# Tuning an antibody Fv against an anti-anti-sigma factor

The target is an anti-anti-sigma factor from Pseudomonadota. Its site is a mostly helical surface that mixes hydrophobic patches with polar and charged side chains.

Target sequence: MPLVVTRDEDAGELIIRVTGQFDFGLHRDFRDAYRDASDVKRFVVDLQETDYMDSSALGMLLLLREHAESNVAQVELRNVRGELERILRIANFHQLFPMRG

Starting Fv: VH: EVQLQESGPSLVKPSQTLSLTCSVTGDRIFIHAWSWIRKFPGNKLEYMGYIEFDGRTFYHPSLKSRISITRDTSKNQHYLQLSSVTTEDTATYYCANNFGEYWGEGTLVTVSA VL: DIVLTQSPATLSVTPGDSVSLSCRASQSDGSVVHWYQQKSHESPRLLIKYDDERASGIPSRFSGSGSGTDFTLSINSVETEDFGMYFCQQIGSDLSTFGGGTKLEIK

Co-folded model of the target and the binder:
Amino acid sequence: MPLVVTRDEDAGELIIRVTGQFDFGLHRDFRDAYRDASDVKRFVVDLQETDYMDSSALGMLLLLREHAESNVAQVELRNVRGELERILRIANFHQLFPMRG
Amino acid sequence: EVQLQESGPSLVKPSQTLSLTCSVTGDRIFIHAWSWIRKFPGNKLEYMGYIEFDGRTFYHPSLKSRISITRDTSKNQHYLQLSSVTTEDTATYYCANNFGEYWGEGTLVTVSA
Amino acid sequence: DIVLTQSPATLSVTPGDSVSLSCRASQSDGSVVHWYQQKSHESPRLLIKYDDERASGIPSRFSGSGSGTDFTLSINSVETEDFGMYFCQQIGSDLSTFGGGTKLEIK
């Protein structure tokens, strides 16, 4: 509900969609979404339905990046718009992740 | 890297307000929330509270009536104020990031008449 | 609030021994546990994040495990620089809490 995981086998993607508040309350669910996944070429965090992010969410994205690097996988932020784009750019995340609108 | 340093008085009298400053330097300072943690004699750690990048604050319930955490983003400083102190507030005070990766050196504050 | 109980309070060992330090949470609510080392006159040092992930630069002799309410920090073949205090911290939806600590000391 607040976090939905889907697998796109053809693209080799694991897509994590966050709905509503992306904050500390999601940290275990977010980590569990990617931690044991195998054969992932790209982790995607889909922010289309995300209303808000705090510093914990930014930290969770950095943890995912560490995981992906250890598994020779990419991480992409998708549907980044409006206030979330402003927050992520102020945090210089556009230098760390491909970001798609 | 992120570096933190606490500053402020080492001795405070009972009933006064304890005021500390955390000065922060380094890359990606914005992505962190900044915490205050204290260690009592006897090695007990207490998480006092934190301030988010947007200014929202979150405090330990037992301190809520006495604590204020504020910031000056232009100086990259965060501040702790704890009012109405007693000898039970004697502790080493640390500032840290919310991820637990970076800690200041800590400053011992003694509350004594 | 979640209360973390660390045991034992003190653990006396000889360098080369392997040890396990316990952190028990009063309830399971989806929180994660971080582990810190604190030596005399130093700031806490993050060892293990998110139950079992080693923090950057931490030697492989440190490992974390556990789930639910029972969490363990393991030190395989204790070295002389490992003596000091060890704290667990829960991080969840509410404000974080710390355990009471375990002192690891030389026998």

The prefixes H: and L: mark the binder's heavy and light chains, each numbered sequentially, and unprefixed residues belong to the target. Nothing here is measured: all structures and binding effects are computed predictions.

## Candidate 1: L:G30N

L:G30, in CDR-L1, hydrogen-bonds to R28 through its backbone. With the starting design as the baseline, L:G30N raises predicted affinity and becomes the running best.

The asparagine hydrogen-bonds to H27, R28 and the G25 backbone, rests against R28, and bonds to H27 through its own backbone too. A short amide that both donates and accepts seems well matched to this polar spot, even though L:Y50 loses contact with H27.

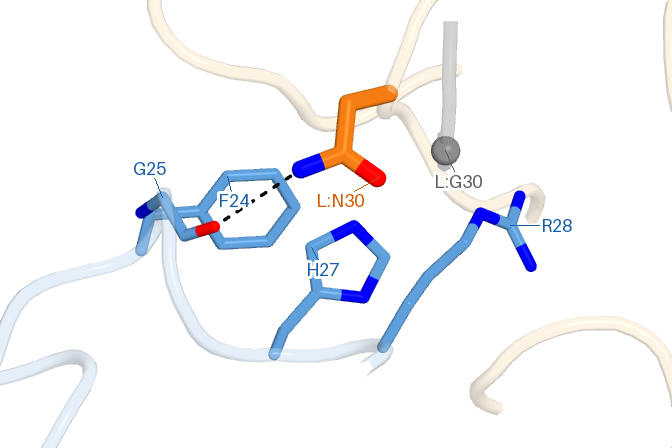
L:G30N beside F24, G25, H27 and R28, with the old residue in gray, the new one in orange and the target in blue. Dashes in these pictures mark polar contacts in a single prediction; some don't hold up in repeat predictions, and the text doesn't count them.

## Candidate 2: H:F99G

H:F99, in CDR-H3, lies against S55 and G59. Modeling suggests that the binder loses affinity upon H:F99G.

Glycine makes no lasting contact, and the L:N30 bonds to H27 and the L:K49 salt bridge to E66 also go. Small target residues leave room for a flat ring, which glycine presumably cannot fill.

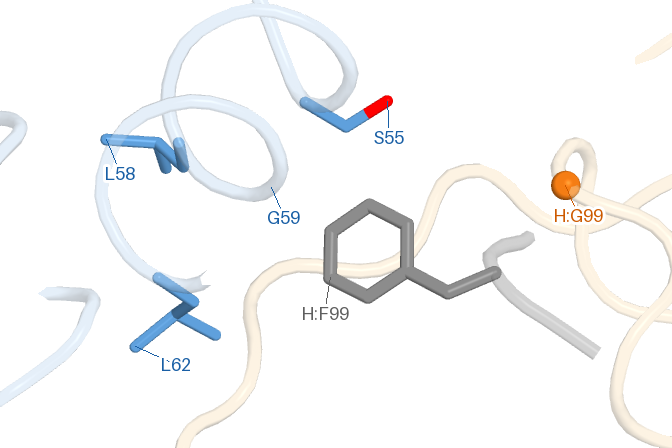
H:F99G with S55, L58, G59 and L62.

## Candidate 3: H:F30G/H:F99G

H:F30, in CDR-H1, only grazes A91, while H:F99 covers S55 and G59. Per the model, H:F30G/H:F99G probably impairs recognition of the target.

Neither glycine holds a contact, the pose shifts, and L:N30 lets go of G25 and H27. H:F99G is unfavorable by itself, so this says little about H:F30.

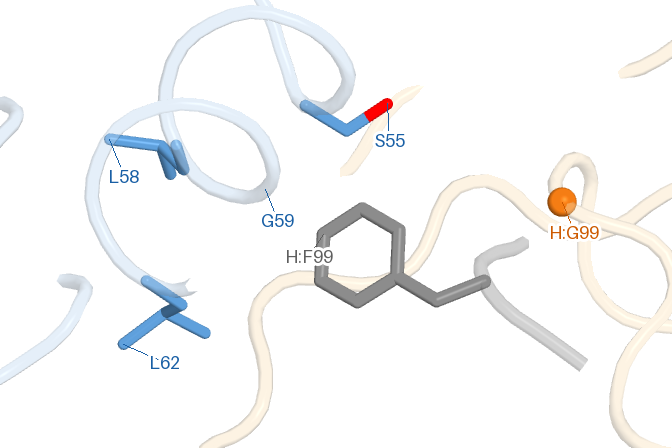
The H:F99G substitution of this pair, with S55, L58, G59 and L62.

## Candidate 4: L:Y50K

L:Y50, in CDR-L2, sits against L63 and makes a backbone hydrogen bond to R31. When L:Y50K is introduced, the predicted complex is far weaker.

Lysine scarcely reaches L63, and the binder moves, taking H:F99 off S55 and G59 and onto F24. Losing the ring likely hurts, and a positive charge near R28 and R31 may add repulsion.

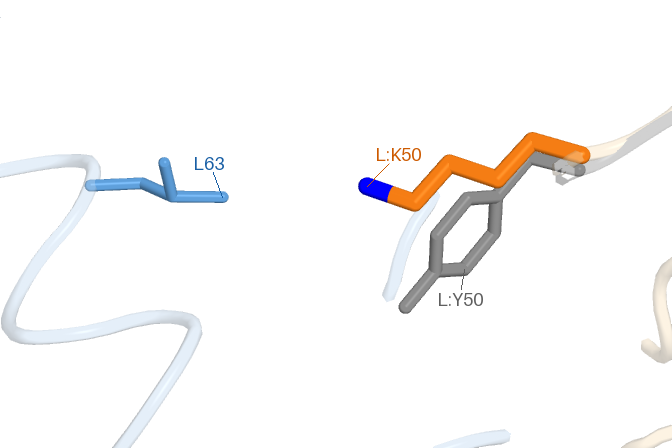
L:Y50K with L63, the old binder laid onto the new pose.

## Candidate 5: H:F99Y/L:S93Y

H:F99 contacts S55 and G59, and L:S93, in CDR-L3, brushes F24. Against the running best, H:F99Y/L:S93Y lowers predicted affinity.

H:Y99 stays on G59 and hydrogen-bonds to the backbones of S55, S56 and G59. L:Y93 finds no stable partner, and L:N30 loses a bond to H27. New hydrogen bonds may not repay the cost of burying a hydroxyl, but either substitution could be responsible.

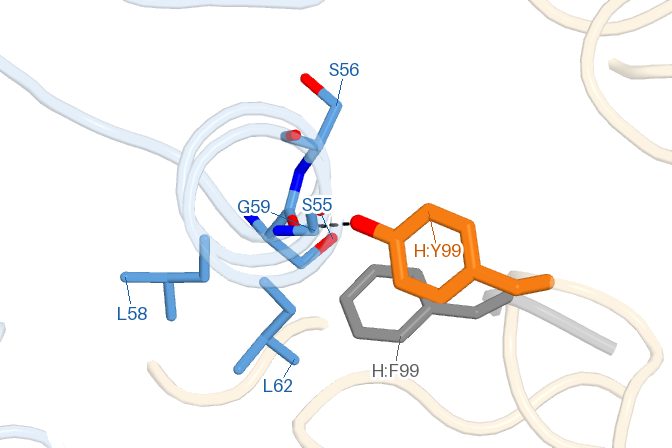
H:F99Y with S55, S56, L58, G59 and L62.

## Candidate 6: L:V32Q

L:V32, in CDR-L1, nestles against F24 and H27. In the model, the binder loses affinity upon L:V32Q.

Glutamine hydrogen-bonds to H27 and leans on R28, while L:Y50 picks up F24 and H27. However, L:N30 loses its bonds to G25 and H27. The longer polar side chain appears to compete with its neighbor where valine simply fits.

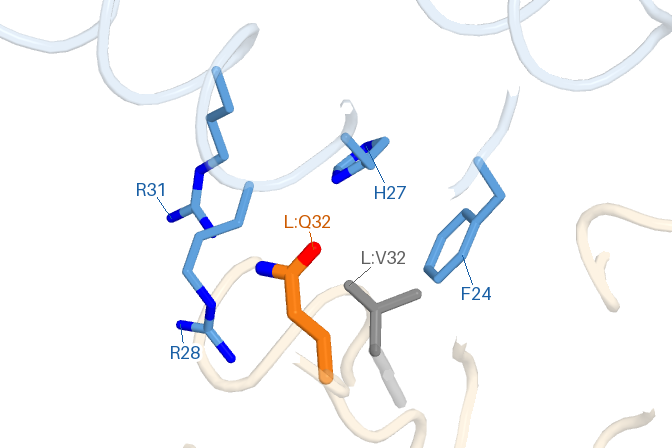
L:V32Q with F24, H27, R28 and R31.

## Candidate 7: L:Y50M

L:Y50 provides side-chain contact with L63 and a backbone bond to R31. Per the model, L:Y50M probably impairs recognition.

Methionine keeps the backbone bond but settles on H27 instead of L63, and L:N30 loses H27. The penalty is milder than with lysine, plausibly because methionine is uncharged. Both results suggest that the ring on L63 matters.

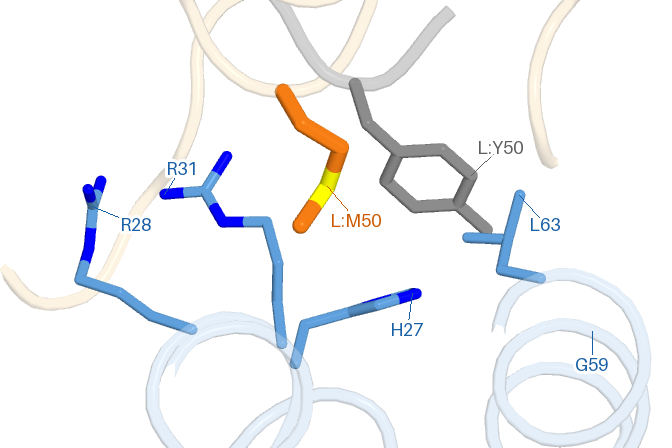
L:Y50M with H27, R28, R31, G59 and L63.

## Candidate 8: H:R28A/L:N30Y

H:R28, in CDR-H1, is at the fringe of N92, whereas L:N30 bonds to G25, H27 and R28. With H:R28A/L:N30Y introduced, the modeled complex is weaker.

Alanine has no steady contact, and tyrosine merely skims F24, G25 and R28. H:H32 gains L58 and A91, and L:Y50 gains H27. The lost asparagine network is the likelier cause, though neither substitution is tested alone.

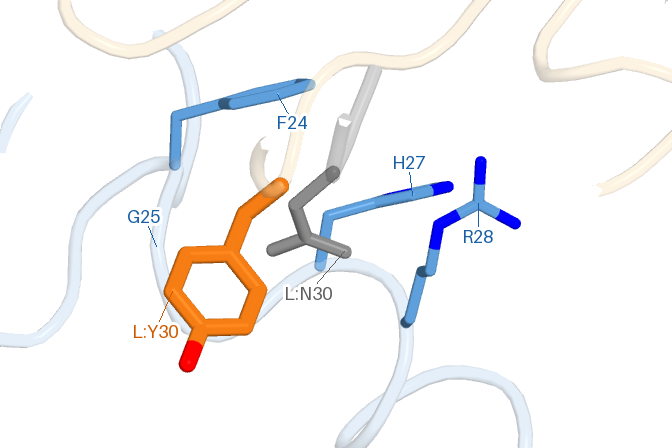
L:N30Y with F24, G25, H27 and R28.

## Candidate 9: H:I31F/L:N30Q

H:I31, in CDR-H1, touches A91, and L:N30 holds its network with G25, H27 and R28. Relative to the running best, H:I31F/L:N30Q lowers predicted affinity.

Phenylalanine spreads over L58, L62, A91 and F93, but glutamine keeps only the backbone bond to H27. An extra methylene may put the amide out of register. The pairing leaves the value of H:I31F unresolved.

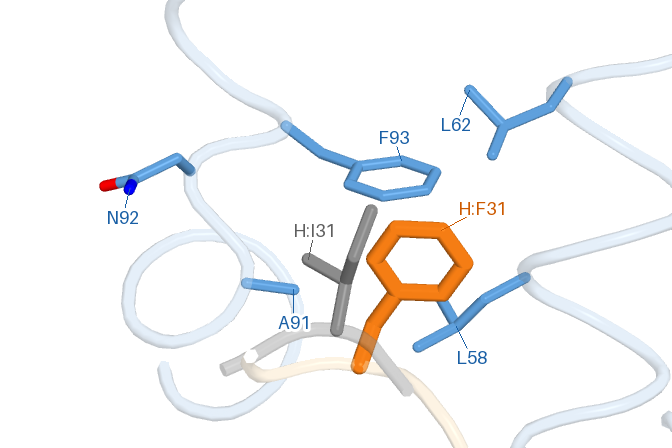
H:I31F with L58, L62, A91, N92 and F93.

## Candidate 10: H:N98F

H:N98, in CDR-H3, hydrogen-bonds to S55. Modeling suggests that the binder retains about the same affinity upon H:N98F, so the running best is unchanged.

The ring now rests on S55, and the H:I29 backbone bonds to N92, while L:N30 loses H27 and L:I91 loses F24. Gains and losses seem to cancel. Losing the H27 bonds therefore cannot by itself explain the other candidates' results.

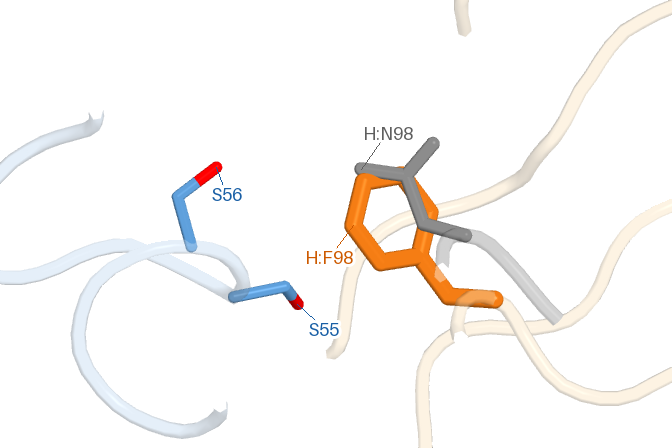
H:N98F with S55 and S56.

## Candidate 11: H:E52L/L:V32Q

H:E52, in CDR-H2, hydrogen-bonds to the side chain and backbone of S55, close to the like-charged D54. L:V32 contacts F24 and H27. Per the model, H:E52L/L:V32Q probably impairs recognition severely.

No reliable binding pose emerges, so there are no new contacts to interpret. L:V32Q alone does less harm, which suggests that the H:E52 bonds to S55 are worth more than relief from repulsion by D54.

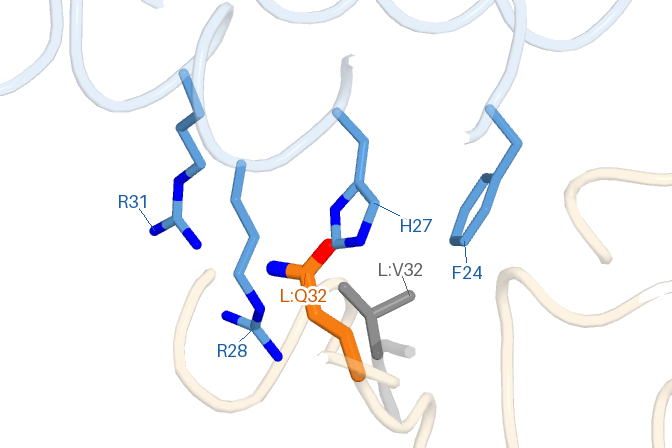
L:V32Q with F24, H27, R28 and R31, the variant laid onto the earlier design's pose.

## Candidate 12: H:F99E

The H:F99 ring lies over S55 and G59. When H:F99E is introduced, the predicted complex is weaker.

Glutamate makes only glancing contact with S55 and S56, and L:N30 loses bonds to G25 and H27. As with glycine, G59 is left uncovered, and a carboxylate is probably costly to bury here.

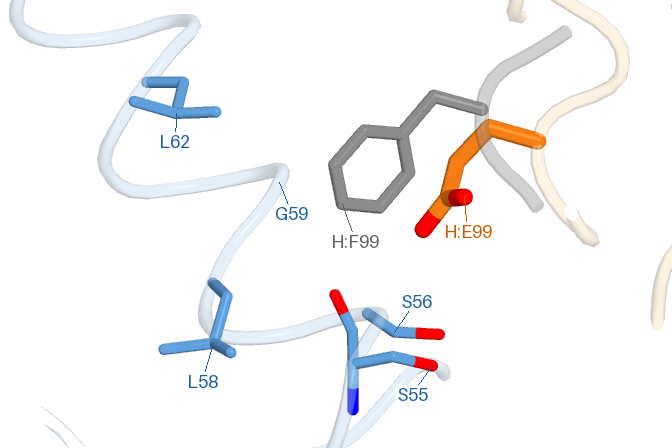
H:F99E with S55, S56, L58, G59 and L62.

## Candidate 13: L:S31T

L:S31, in CDR-L1, bonds to R28 through its backbone. With the running best as the baseline, L:S31T lowers predicted affinity.

Threonine loses that bond and just brushes H27. The L:N30 bonds to H27 and the L:D51 salt bridge to R28 also disappear. Branching at the beta carbon may distort this loop.

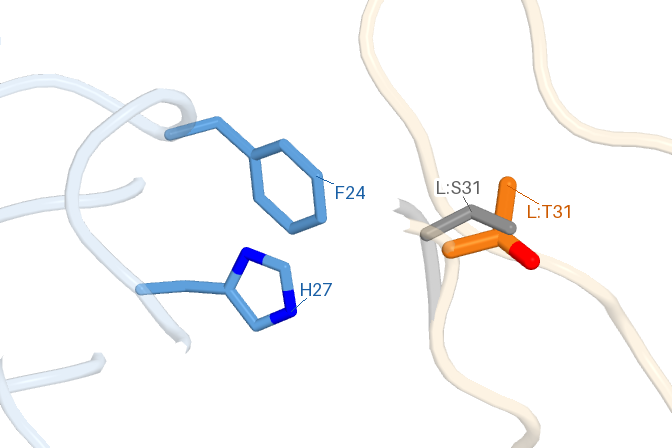
L:S31T with F24 and H27.

## Candidate 14: H:F30D

H:F30 has only marginal contact with A91. Modeling suggests that the binder loses affinity upon H:F30D.

Aspartate finds no partner, H:I31 gains L62, L:Y50 gains H27, and L:N30 loses H27. These contacts do not clearly explain the result, though a charge may suit this largely hydrophobic edge poorly.

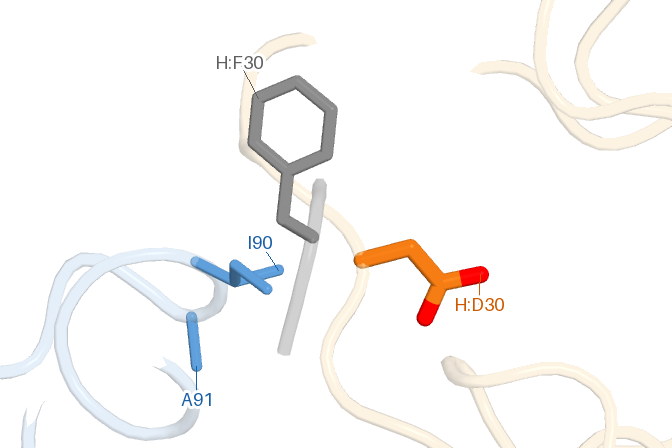
H:F30D with I90 and A91.

## Candidate 15: H:F53I/L:E53M

H:F53, in CDR-H2, presses on D54, S55, L58 and I87. L:E53, in CDR-L2, contacts L63 and R31, forming a salt bridge with the latter. Per the model, H:F53I/L:E53M probably enhances recognition, and it becomes the running best.

Isoleucine lightly touches L58, I87, I90 and A91, and H:H32 gains A91. Methionine still lies against R31 and L63, while L:D52 pairs with R31. A nonpolar neighbor may suit L63 better, and isoleucine may ease crowding, but neither substitution can be credited separately.

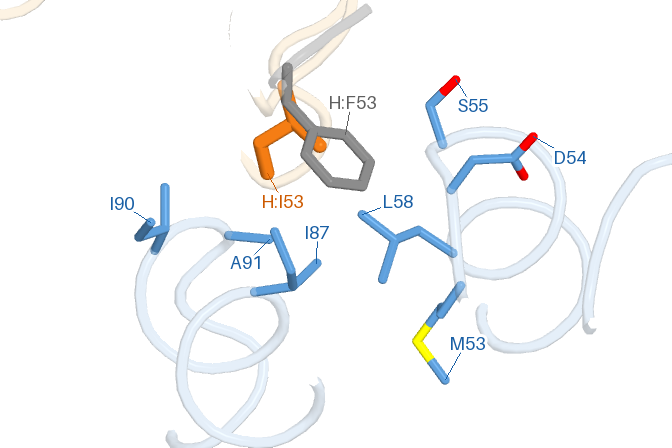
H:F53I with M53, D54, S55, L58, I87, I90 and A91.

## The resulting design

The overall best carries L:G30N/H:F53I/L:E53M. It is predicted to bind far better than the start, with a confidently modeled interface.

Final Fv: VH: EVQLQESGPSLVKPSQTLSLTCSVTGDRIFIHAWSWIRKFPGNKLEYMGYIEIDGRTFYHPSLKSRISITRDTSKNQHYLQLSSVTTEDTATYYCANNFGEYWGEGTLVTVSA VL: DIVLTQSPATLSVTPGDSVSLSCRASQSDNSVVHWYQQKSHESPRLLIKYDDMRASGIPSRFSGSGSGTDFTLSINSVETEDFGMYFCQQIGSDLSTFGGGTKLEIK

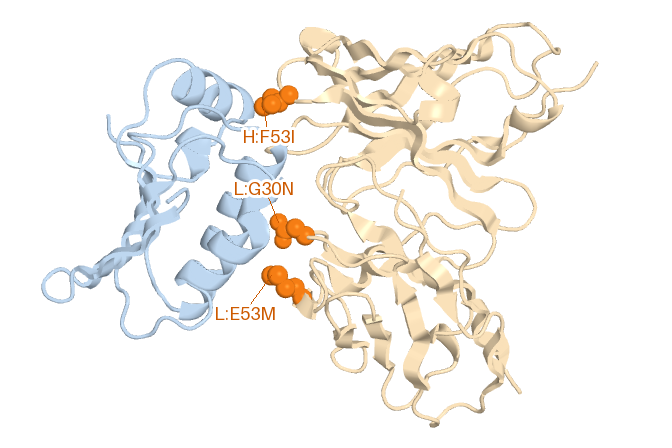
The final complex, with the target in pale blue, the binder in pale orange and the side chains that differ from the start as orange spheres.

## What this target wants

Around F24, G25, H27 and R28, the predictions favor compact CDR-L1 residues: a short amide at L:N30, an unbranched L:S31 and a small hydrophobic L:V32. Near R31 and L63, they favor the ring of L:Y50 and, as part of a pair with H:I53, a nonpolar L:M53. L:D52 and L:K49 supply salt bridges to R31 and E66.

On the heavy chain, they favor the nonpolar ring of H:F99 over S55 and G59, and probably the hydrogen bonding of H:E52 to S55. H:F30, which ends up against N92 and L96, fares better than aspartate, while position H:98 tolerates asparagine or phenylalanine.

The predictions argue against replacing H:F30, H:F99 or L:Y50 with charged residues, stripping the ring from H:F99, or enlarging positions L:30 to L:32 beyond their final side chains. Extra contacts at one position are a poor guide unless the rest of the interface survives.